A methionine on one helix of Protein MIX23, from Strongyloidea, lies against three side chains of the 87-residue minibinder that serves as our starting point. Beyond it, the site mixes further hydrophobic residues with amides and charged groups. The structures and binding effects described here, however plausible, are computed predictions rather than measurements.

Target sequence: MSSSAQVDCKDLAAFMTRLGALRKADDSVIIELNDALPTQSFHPKNSRATCEHVGKRLAELQLERIALIERCLSENQQQENSVPQGTMEARLLRNTIRQIRAEFEVEEIIGARTRKAVDERCGKIF

Starting binder: MERERERERYRAAREVYLRLIRLLRAGFDGMSRSEFFRELRREFPEYSLEDFADILREAAKLGLIEGEDAEYLVEYFRDLFNEELSQ

That methionine is the target's M88, and its binder partners are F28 on helix 1 and Y72 and L73 on helix 4. Helix 1 supplies most of the other contacts, while a binder loop reaches the target's Q99. Each candidate is made from the best design so far and compared with it.

## Candidate 1: L73K

The predicted outcome of L73K is a large loss of binding. The binder's L73 rests against target M88, but with lysine there, the complex cannot be modelled with confidence. A likely reason is that a charged side chain makes a poor partner for methionine's oily surface. Leucine stays.

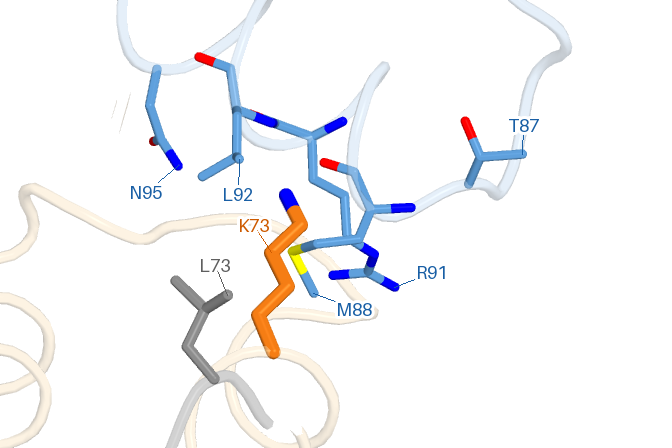
L73K laid onto the earlier design's pose, with the old side chain gray, the new one orange, and target T87, M88, R91, L92 and N95 blue. Only one of the repeated predictions is pictured each time, with dashes for its possible hydrogen bonds; the discussion ignores those that don't recur across predictions.

## Candidate 2: R25K

In the presence of R25K, modelled binding appears diminished. R25, on binder helix 1, hydrogen bonds to target N76 and Q79, and the lysine version has no reliable pose. Lysine keeps the charge but is shorter and lacks arginine's broad, branched tip, so it may be unable to bridge both amides. The edit is dropped.

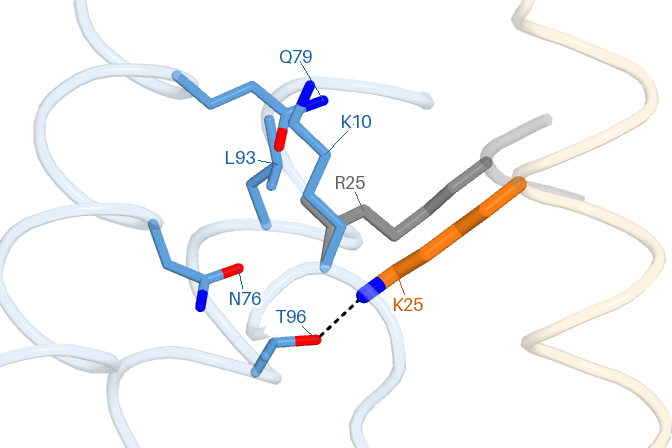
R25K beside target K10, N76, Q79, L93 and T96.

## Candidate 3: L18F

If we introduce L18F, we see tighter predicted binding. Leucine at this helix 1 position touches target L12, A13 and M16, while phenylalanine touches L12 and A13. The contacts alone do not explain the gain, though a broad ring may cover this hydrophobic patch more snugly. L18F is carried forward.

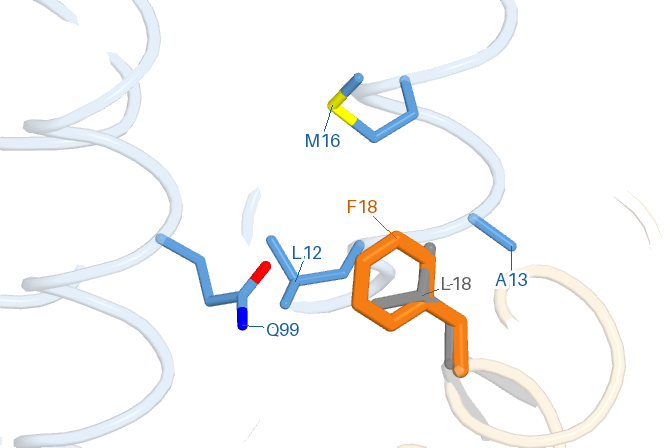
L18F with target L12, A13, M16 and Q99.

## Candidate 4: R14K+R25K

The computed outcome of R14K+R25K, both on helix 1, is a steep loss of binding. Beforehand, binder R14 only grazes target M16, whereas R25 hydrogen bonds to target N76, Q79 and the backbone of K10. Afterward, the binder's placement is uncertain. R25K is a suspect, having hurt on its own, but R14K may contribute. Neither is kept.

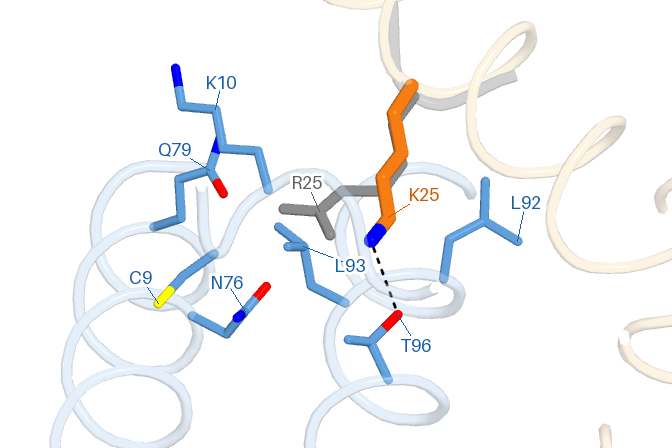
R25K among target C9, K10, N76, Q79, L92, L93 and T96.

## Candidate 5: L64M

With L64M present, predicted binding appears essentially unaffected. This binder loop residue hydrogen bonds to target N95 and Q99 through its backbone, which may be why a similar side chain is tolerated. Methionine keeps only the Q99 bond. Elsewhere, binder F18 gains contact with Q99, and R25 lets go of target K10. The best design so far retains leucine.

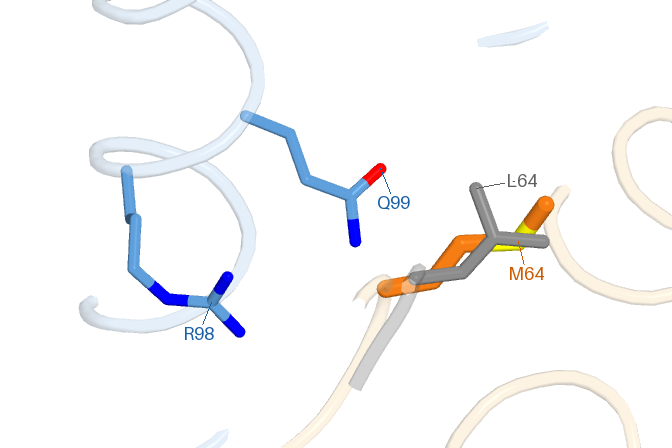
L64M next to target R98 and Q99.

## Candidate 6: D69P

Introducing D69P gives much looser predicted binding. D69, on binder helix 4, lies against target R91 and forms a salt bridge with it. The proline version yields no trustworthy pose. Proline has no charge to offer and lacks the backbone hydrogen that helices use, so it may both remove the bridge and distort the helix. Aspartate stays.

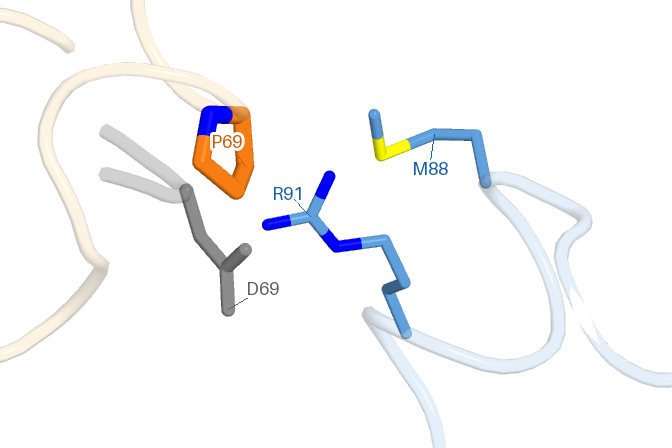
D69P with target M88 and R91.

## Candidate 7: D29G

The outcome of D29G is a large gain in predicted binding. D29, on binder helix 1, pairs with target K10 in the starting design but has no steady partner in the best design so far. Glycine there just brushes target E89, suggesting that the edit relieves repulsion between two acidic side chains.

Elsewhere, binder F18 now meets target Q99 and binder I21 meets target N95, while R25 stops leaning on K10. D29G joins L18F in the best design so far.

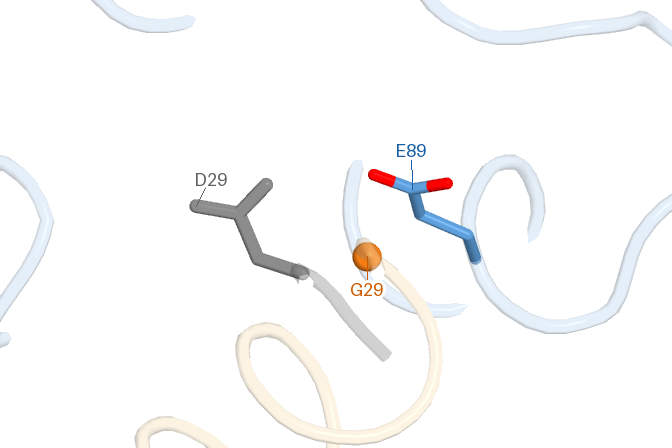
D29G near target E89.

## Candidate 8: D69T+Y72F

In the presence of D69T+Y72F, both on helix 4, modelled binding appears greatly diminished. Threonine touches target M88 and R91, but replaces the salt bridge to R91 with a hydrogen bond. Phenylalanine keeps tyrosine's contact with M88, and binder I21 loses target N95. Giving up the charge pair is a plausible cause, although the missing tyrosine hydroxyl could matter too. Both edits are dropped.

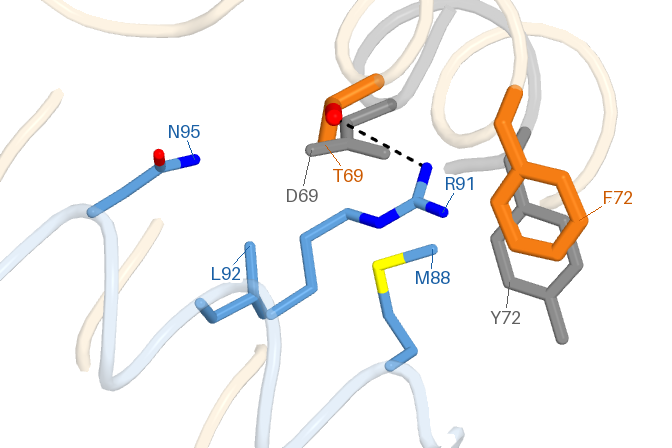
D69T+Y72F with target M88, R91, L92 and N95.

## Candidate 9: R22K+F28Y

If we introduce R22K+F28Y on helix 1, we see far looser computed binding. Yet lysine preserves the salt bridge to target D11, and tyrosine covers target M88, E89 and L92 as phenylalanine does.

The differences lie elsewhere: binder Y17, F18 and I21 lose their respective contacts with target N95, Q99 and L92, while binder I65 and E66 pick up N95 and R25 regains K10. The added hydroxyl may nudge the binder into a poorer fit, but the two edits cannot be separated. Neither is kept.

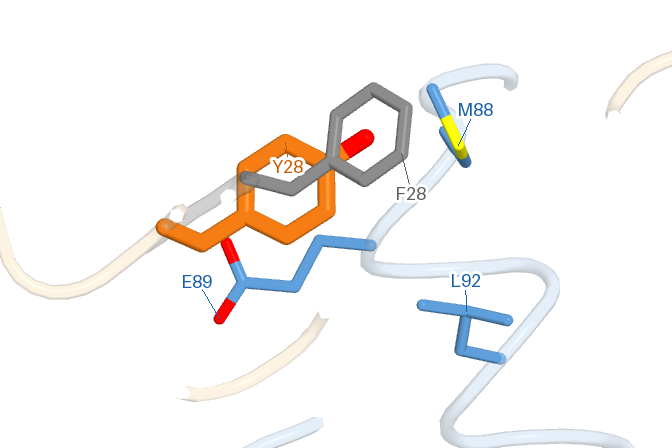
F28Y with target M88, E89 and L92, the old binder laid onto the new pose.

## Candidate 10: R25Q+G63L

The expected outcome of R25Q+G63L is a large loss of binding. Glutamine keeps arginine's contact with target L92 and its hydrogen bond to T96, but loses N76 and Q79. In the binder loop, L63 makes a backbone hydrogen bond to target Q99, which glycine hardly touches. Binder Y17, I21 and L64 all lose their links to target N95. Glutamine's shorter reach may be responsible, though a bulkier, stiffer loop could share the blame. The pair is discarded.

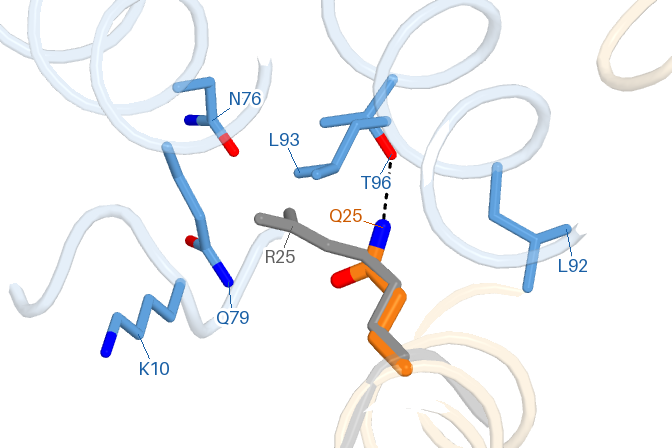
R25Q among target K10, N76, Q79, L92, L93 and T96.

## Candidate 11: Y17F+I21L

With Y17F+I21L on helix 1, predicted binding appears enhanced. Phenylalanine gives up tyrosine's hydrogen bond to target N95 and only skims that residue. Leucine keeps isoleucine's contact with target L92 but not with N95. These contacts do not account for the improvement. Leucine generally favors helices more than isoleucine does, which may help, but neither edit is tested alone. Both are carried forward.

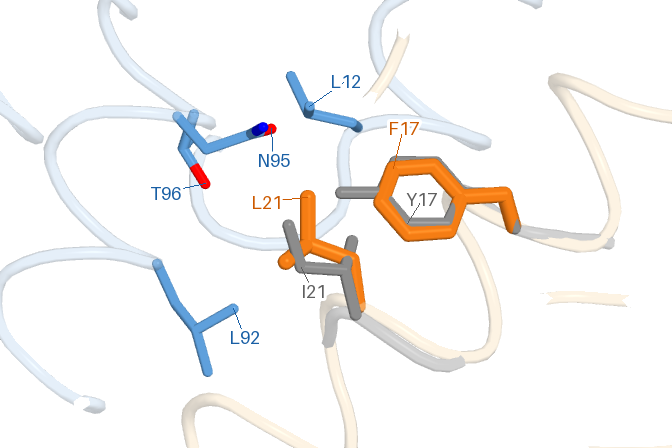
Y17F+I21L with target L12, L92, N95 and T96.

## Candidate 12: G29K+L73Y

Introducing G29K+L73Y gives much looser modelled binding. Beforehand, G29 on helix 1 lightly touches target E89, and L73 on helix 4 sits against target M88. Afterward, no dependable pose emerges. Lysine might seem a good match for E89, but either its length or tyrosine's bulky, polar-tipped ring could crowd the interface. Both edits are set aside.

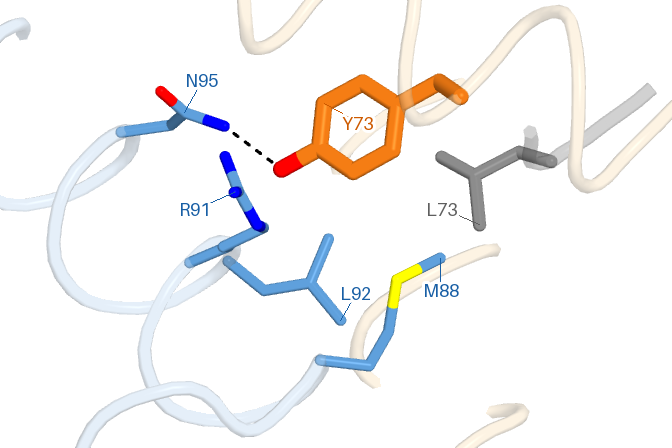
L73Y beside target M88, R91, L92 and N95.

## Candidate 13: G27A+G29A

The predicted outcome of G27A+G29A is no real change in binding. On binder helix 1, position 27 has no lasting target contact with either residue, and position 29 still just brushes target E89. This suggests that the earlier benefit at 29 comes from removing aspartate more than from anything unique to glycine. The glycines remain.

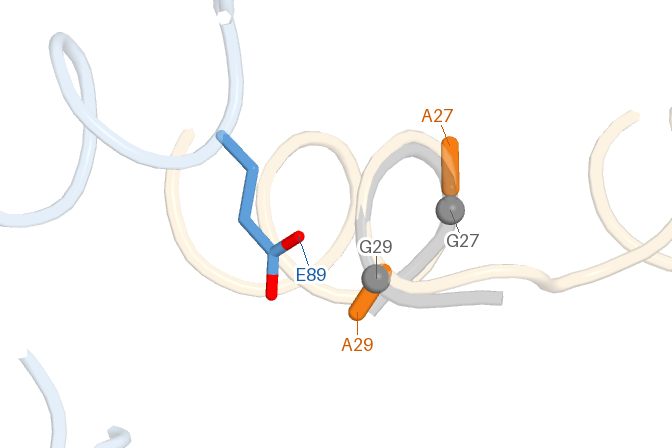
G27A+G29A with target E89.

## Candidate 14: N82R

In the presence of N82R, computed binding appears about the same. Neither asparagine nor arginine at this helix 4 position makes steady contact with the target, so the new charge probably has nothing to pair with across the interface. The edit is not adopted.

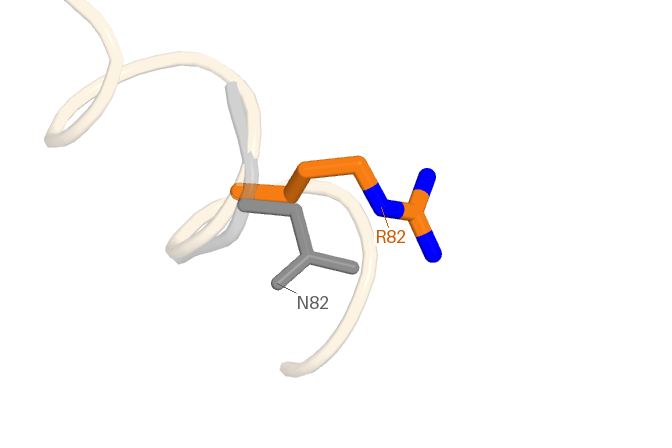
N82R, with no target residue close enough to be drawn.

## Candidate 15: R25N

If we introduce R25N, we see far looser predicted binding. The binder's arginine lies along target L92 and T96 and hydrogen bonds to N76, Q79 and T96. Asparagine retains only the bond to T96. Together with the lysine and glutamine candidates, this suggests that neither charge nor polarity is enough without arginine's reach and branched tip. R25 stays.

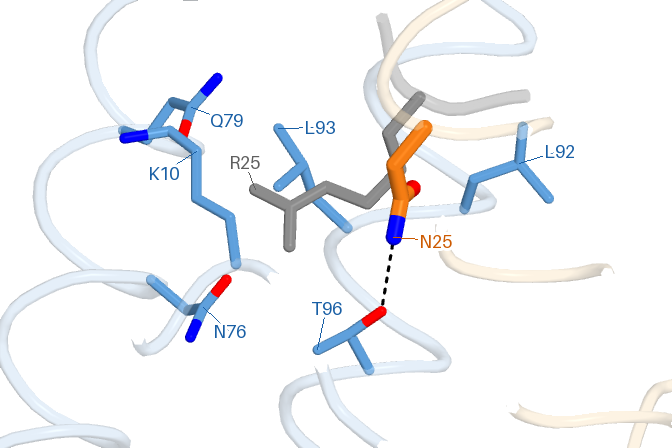
R25N among target K10, N76, Q79, L92, L93 and T96.

## Candidate 16: F18M+L73I

The modelled outcome of F18M+L73I is a loss of binding. On helix 1, methionine keeps the contacts with target L12, A13 and M16 but misses Q99. On helix 4, isoleucine still meets target M88. Binder R25 also gains a hydrogen bond to the backbone of target K10. Losing the ring at 18 is a plausible cost, given the L18F result, though isoleucine's different branching may contribute. Neither edit is kept.

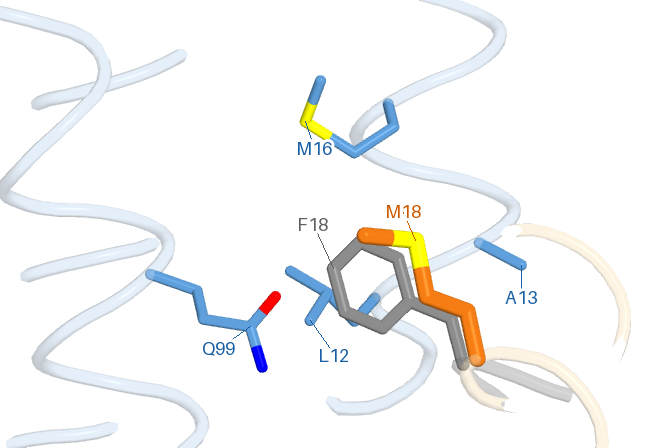
F18M with target L12, A13, M16 and Q99.

## Candidate 17: R22P+I65V

With R22P+I65V present, predicted binding appears diminished. Proline on helix 1 still touches target D11 but cannot form arginine's salt bridge. In the loop, isoleucine grazes target N95, and valine grazes both N95 and R98. Binder L21 gains contact with target T96. The lost bridge and a proline within a helix seem the likelier causes, though I65V is not ruled out. Both edits are dropped.

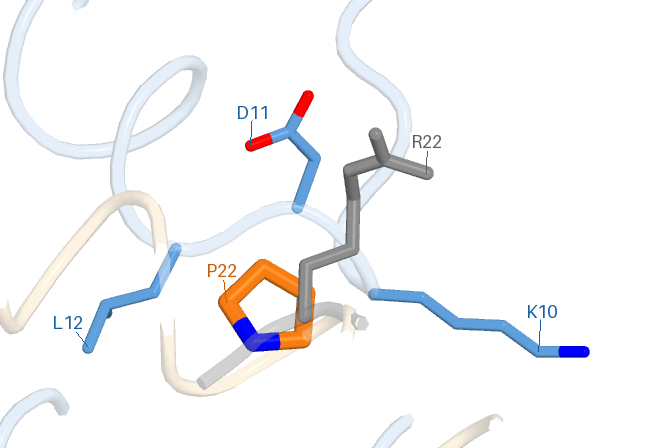
R22P beside target K10, D11 and L12.

## What MIX23 wants from a binder

The best design overall is candidate 11, which carries Y17F+L18F+I21L+D29G. Its interface is modelled with confidence, and it is predicted to bind far better than the starting design.

Final binder: MERERERERYRAAREVFFRLLRLLRAGFGGMSRSEFFRELRREFPEYSLEDFADILREAAKLGLIEGEDAEYLVEYFRDLFNEELSQ

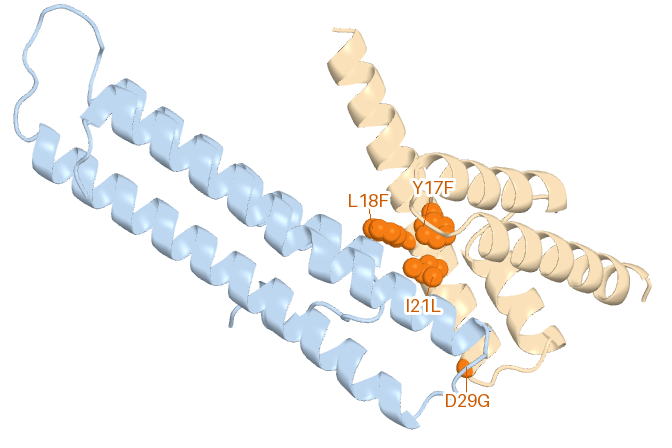
The whole final complex, with the target pale blue, the binder pale orange, and side chains that differ from the start as orange spheres.

The predictions favor an interface carried by helix 1 and supported by helix 4. Their clearest preference is arginine at binder position 25, reaching across target L92 and T96 to N76 and Q79. Around it, they favor hydrophobic side chains: phenylalanine at 18 for target L12, A13 and M16, phenylalanine at 28 over target M88, E89 and L92, and leucine at 73, alongside Y72, for M88. Binder F17 and L21 are favored as a pair.

The favored design also matches charges, with binder R22 facing target D11 and binder D69 facing target R91, while the backbone at binder position 64 bonds to target N95 and Q99. Position 29, near target E89, does best small and uncharged. The preferences at 22, 28 and 72 are less certain because they rest on paired edits.

The predictions argue against shortening R25, putting an acid at 29 or lysine at 73, and replacing a helical salt bridge partner with proline. Even conservative swaps deserve caution here, since an edited residue can keep its contacts while predicted binding falls.